A binder for the ubiquinone biosynthesis protein UbiV faced a chemically mixed site, where nonpolar side chains on strands lay beside loops offering backbone amides, carbonyls and charged groups. The problem was to cover the oily surface without stranding polar groups that had given up their water. Here a script tested replacements in an 89-residue minibinder, each step starting from the running best. All structures and binding effects came from computation, and none from laboratory measurement.

Target sequence: MKLSLGPIQYYWPEDKVRSFYQQATDWPVDIIYLGEVVCSKRRELKLNDWLDIASQLQQAGKEVVLSTLILLEADSELKRLEHICAQTDFKVEANDMSAVYLLNKQSSFIAGPHINSYNPETIDVLHECGAIRWVMPFELSQHTLRDLIKQKPGGMESEVLVYGRIPLAFSARCFTARAHNVGKDQCELRCLADNKGLPLLTQEGDELFTINGIQLQSGVPCNLVSELDSLEKTGVDILRLSPELKGMGELIDIFHQTSIGEISSQQAESRIQKRSDDNKWCNGFWHGEPGMNWQ

Starting binder: MLFEVELQLNDQSVILDIDEAQMERFVRNVALFFAGKAPMEKAMKELRKFMEEARGKYAAGDEGAYDLELTLDFENEGGDKLRLIIQVQ

Structure prediction before any mutation:
């Protein structure tokens, strides 16, 4: 199985984004997804900046993919999407149906996890449009994944998120967290200043949800490191990790070593736990149980 | 059409503006994440009825669309309470 680094989900300053991807040239990751997918108002980097980073990573031997915006509401966003989809040096991950429309029978592309590809018929239509890779929607279980992989077109790659906070919802506008005394209309300043998001807590103080600009996420990362053997047996081709600003290289090393059998899943869990004082994860939707649960 | 959703987790509240096209995925994901499959399926059935009525009134120019409200309540095994209050915006 290959490893991929998904698109950055947070609003990091340009210097941190560039430093992060400069380090990524040395990480044991095969595929790197670039671009702003969460909020069109996040413009620390523009298309030419992403293309510069993409070229650097490609020269280092990485497969580089340009990921598209999830929610499009304005003509300027559609125009920026058209420029991304017109790129010939890099494949595109389509995160909405406008991107699929633009890419349809023009180039091979990746069907991103934000497209509602829940059944074999939808996956077949995406393949007929030119999709060569399918990224599993986050809300699907292991059972559903097995059924879809058995029925997907031959040669179409499958990719699954194995580490990261799960995107649960997207708001048309930046929202305000009343409990944390966050003022309305400060979303872009809050996103840039608070690059870990803002938690919503259980009665016992555990993080249940995270607010990230217009995005609602799981309060803790989903961690499927103990499921890598099951993913391989199911026929998953690519394991996706979501970027974290600190310690990402070590996290990628742990998943890489586990995937090739150099360390056990128990050793991997222990090493992941030692990375942070926040030693909590969820299973996500993998086991068909409440996504906040941990086994 | 946009929906205003107040998400209440115990004493905490956030307001989201959810596009009509995103409403089912939003409610499914939040309900499934918090409470699991059976509560999610019940909530989705109620949501679809609400959405059908909202679409009908909104397309007809009926201002009664803005008076429609759906409240979905969930509880998890830890005793936390999640409420979604959904209105046409």
């Amino acid at each position: 199985m290959k490893l991929s680094l998904g698109p950055i989900q947070y609003y990091w300053p340009e210097d941190k984004v560039r430093s992060f991807y400069q380090q990524a040239t040395d990480w044991p990751v095969d595929i790197i997804y670039l671009g702003e997918v969460v909020c069109s108002k996040r413009r620390e980097l523009k298309l030419n900046d992403w293309l510069d980073i993409a070229s650097q990573l490609q020269q280092a031997g990485k497969e580089v993919v340009l990921s598209t915006l999830i929610l499009l509401e304005a003509d300027s966003e559609l125009k920026r999407l058209e420029h991304i989809c017109a790129q010939t040096d890099f494949k595109v991950e389509a995160n909405d149906m406008s991107a699929v429309y633009l890419l349809n029978k023009q180039s091979s592309f990746i069907a991103g996890p934000h497209i509602n590809s829940y059944n074999p018929e939808t996956i077949d239509v995406l393949h007929e449009c030119g999709a060569i890779r399918w990224v599993m929607p986050f809300e699907l279980s292991q059972h559903t994944l097995r059924d879809l992989i058995k029925q997907k077109p031959g040669g179409m790659e499958s990719e699954v998120l194995v580490y990261g906070r799960i995107p649960l919802a997207f708001s048309a506008r930046c929202f305000t967290a009343r409990a944390h005394n966050v003022g309305k209309d400060q979303c872009e300043l809050r996103c840039l200043a608070d690059n870990k998001g803002l938690p919503l807590l259980t009665q016992e103080g555990d993080e249940l949800f995270t607010i990230n600009g217009i995005q609602l996420q799981s309060g803790v990362p989903c961690n499927l490191v103990s499921e890598l053997d099951s993913l391989e047996k199911t026929g998953v081709d690519i394991l996706r990790l979501s970027p974290e600003l600190k310690g990402m290289g070590e996290l990628i090393d742990i998943f890489h070593q586990t995937s090739i059998g150099e360390i056990s899943s128990q050793q991997a869990e222990s090493r992941i736990q030692k990375r942070s004082d926040d030693n909590k994860w969820c299973n996500g939707f993998w086991h068909g149980e409440p996504g906040m649960n941990w086994q | 059409m946009l929906f205003e959703v107040e998400l209440q987790l115990n004493d905490q509240s956030v307001i989201l503006d959810i596009d009509e096209a995103q409403m089912e995925r939003f409610v499914r994901n939040v309900a499934l994440f918090f409470a699991g499959k059976a509560p999610m399926e019940k909530a989705m059935k109620e949501l679809r009825k609400f959405m059908e009525e909202a679409r009908g009134k909104y397309a007809a120019g009926d201002e009664g669309a803005y008076d429609l409200e759906l409240t979905l309540d969930f509880e998890n095994e830890g005793g936390d309470k999640l409420r979604l209050i959904i209105q046409v915006q």

## Step 1: V14Y/F34Y/L82I

Binder V14, on strand 2, lay against target F175, L200 and I211. Binder F34, on helix 1, met target L208, and L82, on strand 4, grazed target F209. V14Y/F34Y/L82I was predicted to weaken binding and was dropped. Y34 added target M292 and I82 settled against F209, but Y14 kept only L200, and binder Q12 lost its hydrogen bond to target L201. Tyrosine may have been too large for the valine's niche, though its effect was not isolated.

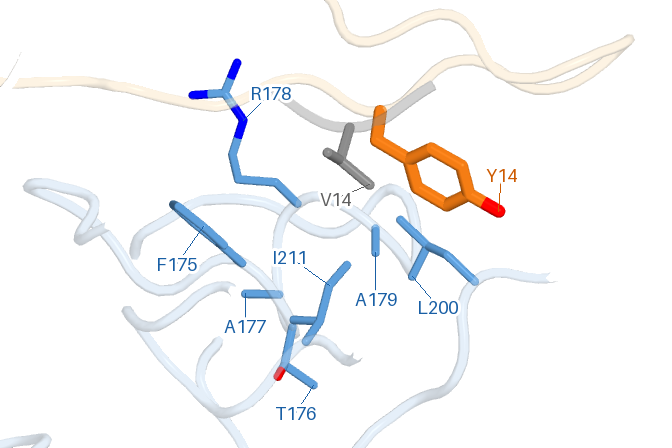
V14Y is shown near target F175, L200 and I211, with the old side chain gray, the new one orange and target residues blue. The close-ups each come from a single predicted structure, whose polar contacts are dashed; some don't hold up in repeat predictions, and the text doesn't count them.

## Step 2: L7A

Binder L7, on strand 1, only brushed target L200 and L216. The predicted change in binding for L7A was a decrease, so leucine stayed. Alanine made no steady target contact, and binder V14 lost touch with L200. The leucine probably helped position its neighbours.

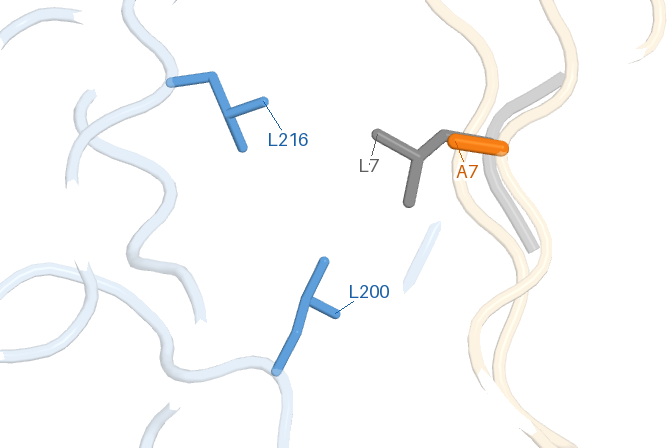
L7A is shown with target L200 and L216.

## Step 3: N10L/D17Q/L82N

Binder N10, in a loop, touched target Q203. Binder D17, on strand 2, hydrogen-bonded through its backbone to target S171 and A172, while L82 skimmed target F209. All told, the N10L/D17Q/L82N variant was predicted to bind far more weakly and was discarded. L10 added target T202, and Q17 kept the backbone bonds while gaining target R173, but binder D80 lost its bond to Q203. The contacts hardly explained so large a loss; removing a charge or putting polar asparagine in a nonpolar position could have contributed.

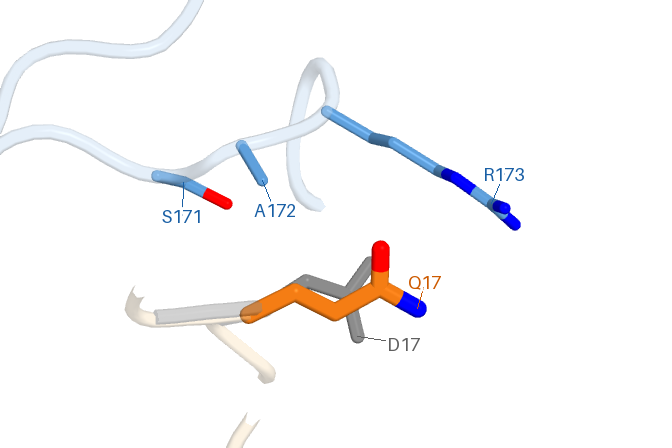
D17Q is shown with target S171, A172 and R173.

## Step 4: L9F/L16H/F34I

Binder L9, on strand 1, nestled among target L200, L208 and F209. Binder L16, on strand 2, met target F175, and F34 met L208. With L9F/L16H/F34I, modelled target engagement fell below the running best, which stood. F9 exchanged L200 and F209 for target L201 and T202, H16 retained F175, and I34 made only glancing contacts. The rigid ring at position 9 may have fitted less well than leucine, but any of the three could have been responsible.

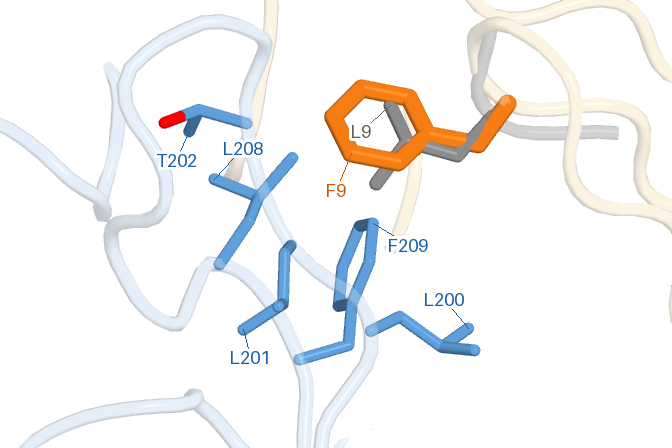
L9F is shown with target L200, L201, T202, L208 and F209.

## Step 5: S13D/L32H/D80L

Binder S13, on strand 2, had no steady target contact. Binder L32, on helix 1, rested on target F285 and shared a backbone bond with G291. Binder D80, on strand 4, touched target T202 and bonded to the backbone of Q203. S13D/L32H/D80L was expected to weaken binding and was not kept. H32 added bonds to the backbone of target G288 and E289, whereas neither D13 nor L80 engaged the target. Losing the aspartate's hydrogen bond, which a leucine side chain cannot make, was one plausible cost.

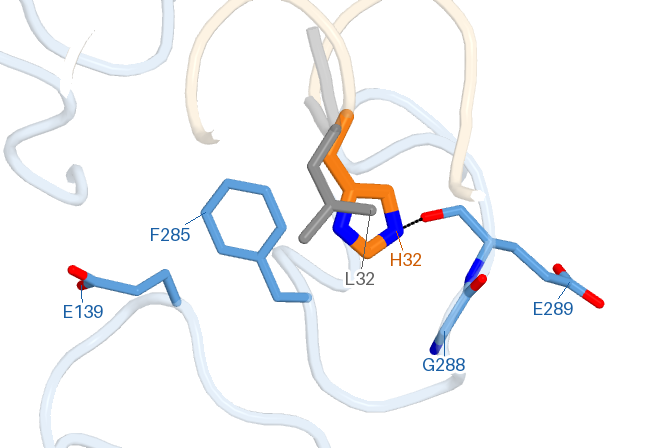
L32H is shown with target E139, F285, G288 and E289.

## Step 6: F33S

Binder F33, on helix 1, was surrounded by target L168, F209, S218, F285, G291 and M292, with backbone bonds to the last two. The computed change in binding for F33S was a large decrease, and phenylalanine remained. Serine preserved the backbone bonds but otherwise met only F285 and M292. It presumably left a largely nonpolar pocket unfilled, a loss the backbone bonds could not offset.

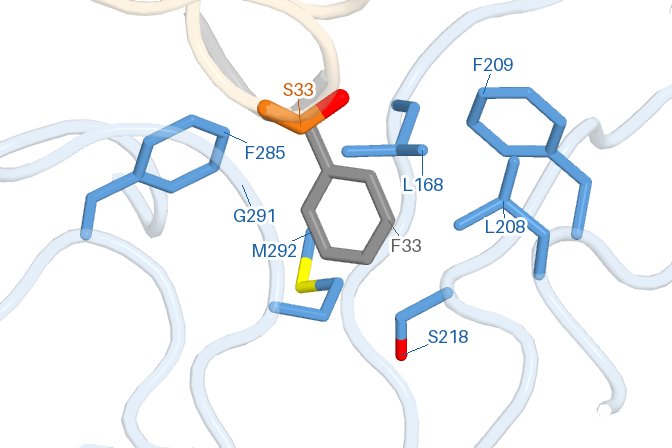
F33S is shown with target L168, L208, F209, S218, F285, G291 and M292.

## Step 7: Q12G/S13E/R25D

Binder Q12, on strand 2, lay along target L200 and L201 and bonded to the latter's backbone, while S13 had no steady partner. Binder R25, on helix 1, formed a salt bridge with target E139 and hydrogen bonds to N116, Y118 and the backbone of P113 and H114. Overall, the Q12G/S13E/R25D variant was predicted to bind much more weakly and was set aside. G12 and E13 made no steady contacts, and D25 merely grazed target N116 and L168. A short acid could not replace arginine's long, positive donor group, probably a major cost, although glycine may also have loosened the strand.

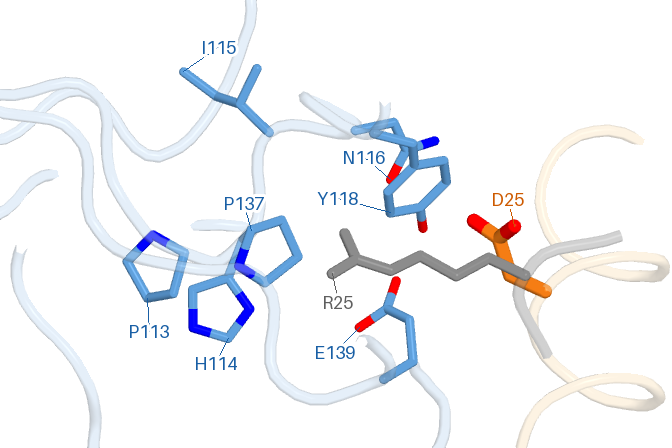
R25D is shown with target P113, H114, N116, Y118 and E139.

## Step 8: D19A

Binder D19, on strand 2, sat close to target E73, another negative charge. D19A raised modelled target engagement and became the running best. Alanine made no steady target contact, so the gain likely came from relieving electrostatic repulsion.

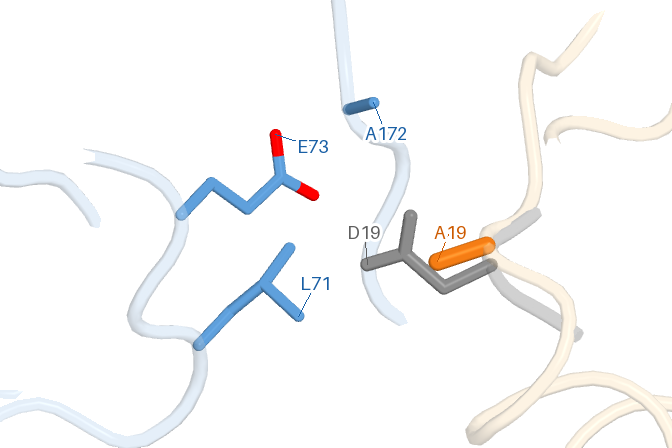
D19A is shown with target L71, E73 and A172.

## Step 9: F26M

Binder F26, on helix 1, leaned on target A169. F26M was predicted to leave binding about the same, and the running best was unchanged. Methionine kept the A169 contact, suggesting that this position did not require an aromatic ring.

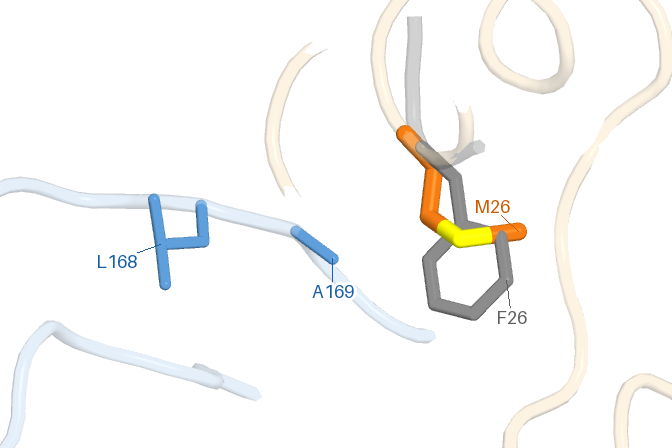
F26M is shown with target L168 and A169.

## Step 10: L16T

In the running best, binder L16 lay against target S171. The predicted change in binding for L16T was a steep decrease, so leucine was retained. Threonine had no steady contact and the binder shifted: its L9 left target L200 and L208, while its F3 and V5 moved onto the target. The shorter, more polar side chain perhaps failed to brace the strand in its original position.

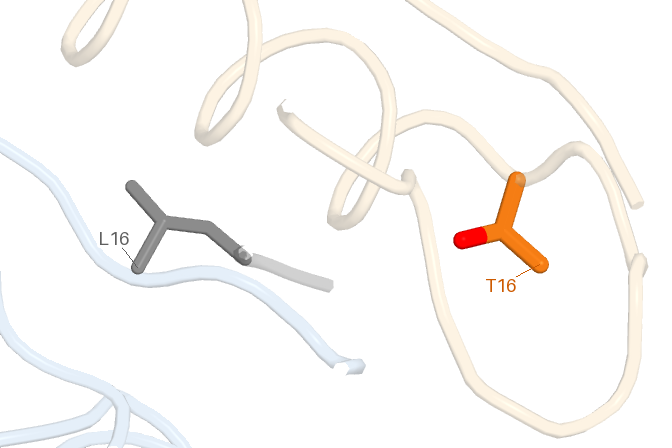
L16T is shown with the old binder laid onto the new pose and no target residue close enough to draw.

## Step 11: L16Y/Q22N/V30T

Binder L16 met target S171. On helix 1, binder Q22 touched target L71, and V30 lightly met target F209 and L216. Taken together, the L16Y/Q22N/V30T variant was expected to bind more weakly and was dropped. Y16 kept S171 and added L216, but N22 scarcely reached L71 and T30 only brushed L216. The shorter amide or the bulkier, more polar ring could have explained the decline.

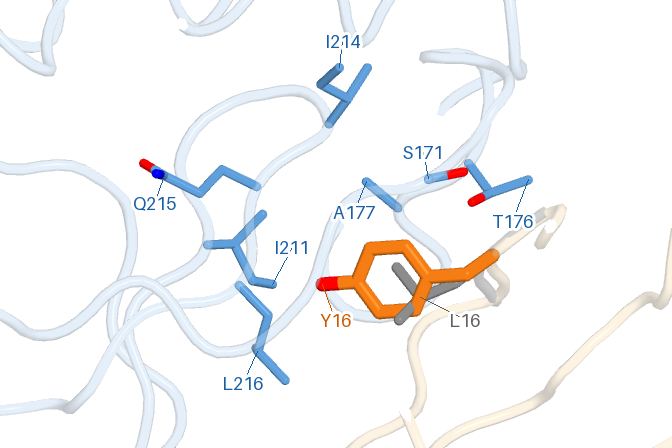
L16Y is shown with target S171, I211 and L216.

## Step 12: L2M/Q22K/V30T

Binder L2, on strand 1, grazed target A172, while Q22 met L71 and V30 skimmed F209 and L216. With L2M/Q22K/V30T, computed target engagement was comparable to the running best, which stood. M2 remained peripheral, K22 held L71, and T30 settled against F209. Lysine's long chain apparently substituted for glutamine's. V30T was tolerated here, pointing tentatively to the other two replacements in step 11.

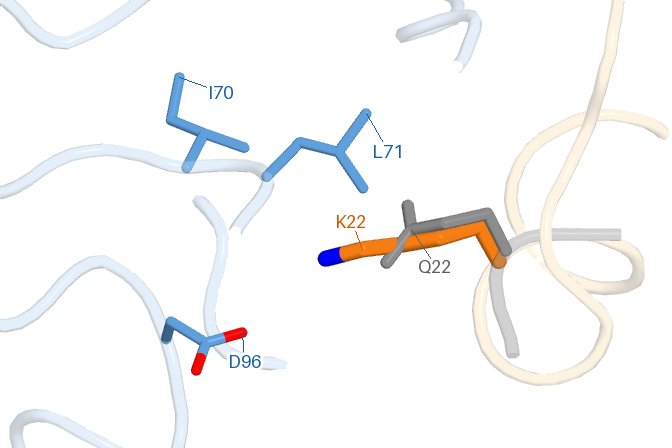
Q22K is shown with target I70, L71 and D96.

## Step 13: L7A/F33Y/Q89K

Binder L7 brushed target L200 and L216, F33 filled its pocket, and the terminal Q89 grazed target R173. L7A/F33Y/Q89K was predicted to weaken binding sharply and was discarded. Y33 kept most pocket contacts and bonded to the backbone of target L208 and G219, but A7 lost contact and K89 approached the like charge of target R178. Binder L9 and Q12 also let go of L200. Since L7A had been unfavorable alone, tyrosine's share was uncertain; repulsion or the cost of burying a hydroxyl may have deepened the loss.

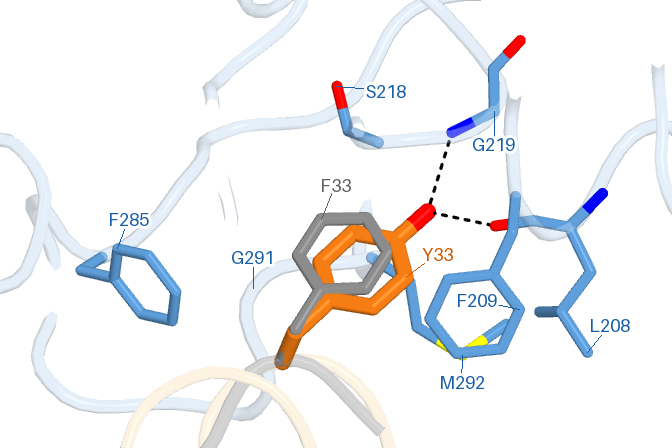
F33Y is shown with target L208, F209, S218, G219, F285, G291 and M292.

## Step 14: N29K/L32H/G36W

Binder N29, on helix 1, touched target E139 and L168 and bonded to the latter's backbone. Binder L32 rested on target F285, and loop residue G36 skimmed target P290. The predicted change in binding for N29K/L32H/G36W was negligible, and none was adopted. K29 moved its bond to the backbone of target P167, H32 kept F285, and W36 covered target E289 and P290. That added contact may have been too exposed to help. Histidine's tolerance here suggested that the loss in step 5 arose elsewhere.

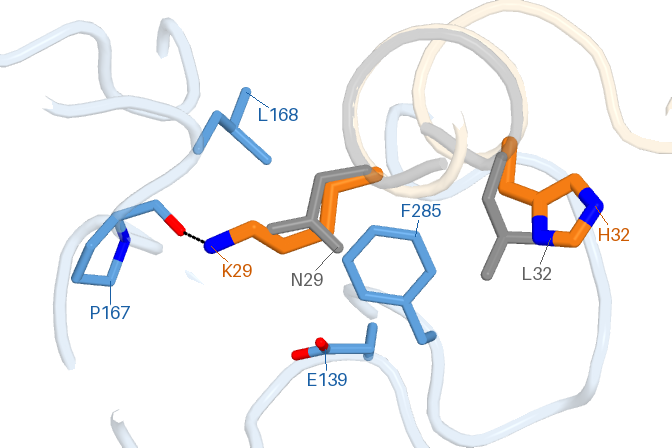
N29K and L32H are shown with target E139, P167, L168 and F285.

## Step 15: F26R

Binder F26 again began against target A169. On balance, the F26R variant was predicted to bind about as well, leaving the running best in place. Arginine kept A169 and added target F170, while binder N29 lost its bond to L168. As with methionine, a long side chain with a nonpolar stem seemed sufficient.

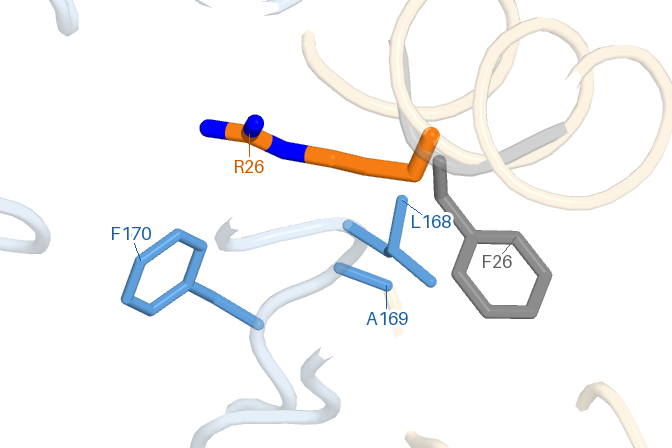
F26R is shown with target L168, A169 and F170.

## Step 16: F26M/L32Q/F50Y

Binder F26 met target A169, L32 met target F285 and G291, and F50, on helix 2, had no steady target contact. F26M/L32Q/F50Y improved modelled target engagement and became the running best. M26 kept A169, Y50 stayed off the interface, and Q32 retained leucine's contacts while adding a hydrogen bond to the backbone of target E139. With F26M neutral alone, that bond was an attractive explanation, but an indirect contribution from F50Y could not be excluded.

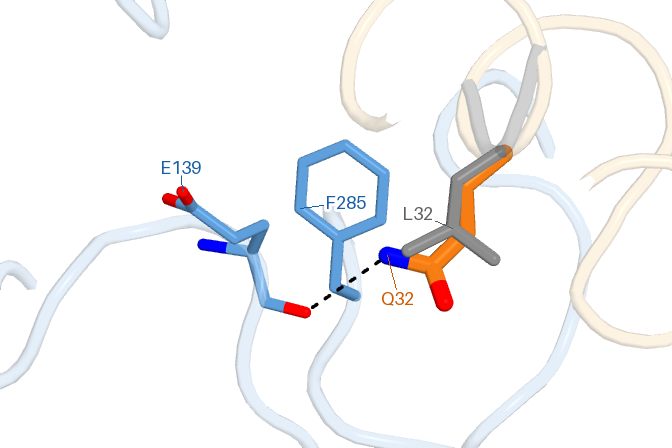
L32Q is shown with target E139 and F285.

## What the site favored

The best design overall carried D19A/F26M/L32Q/F50Y and was predicted to bind better than the start, with a confidently modelled interface.

Final binder: MLFEVELQLNDQSVILDIAEAQMERMVRNVAQFFAGKAPMEKAMKELRKYMEEARGKYAAGDEGAYDLELTLDFENEGGDKLRLIIQVQ

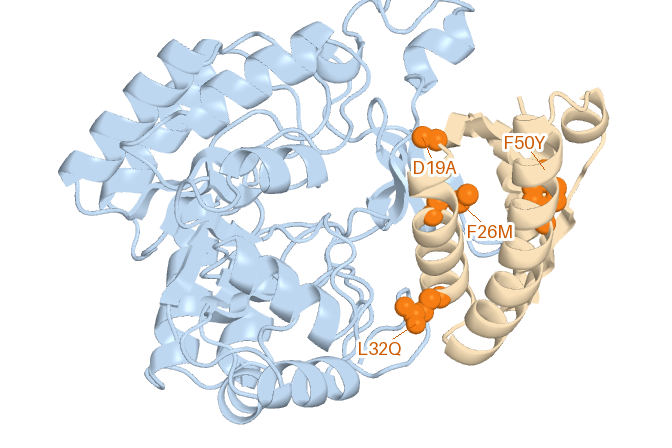
The whole final complex is shown with the target pale blue, the binder pale orange and side chains that differ from the start as orange spheres.

The predictions favored phenylalanine at binder position 33, filling the pocket lined by target L168, F209, F285 and M292. They also favored aliphatic side chains at binder positions 7, 9, 14 and 16, facing the surface around target F175, L200 and L208. Single replacements supported F33, L7 and L16, whereas the evidence for L9 and V14 came from combinations.

Polar preferences also rested on combinations: binder R25 by target E139 and its neighbouring loop, Q12 and D80 bonding to the backbone of target L201 and Q203, and Q32 reaching the backbone of E139. Binder D17 paired with the backbone of target A172 and, in the final model, formed a salt bridge with R178. Binder position 26 accepted varied long side chains.

The predictions argued against shrinking the nonpolar anchors, placing an acid at binder position 19 beside target E73 and, less certainly, adding positive charge near target R178.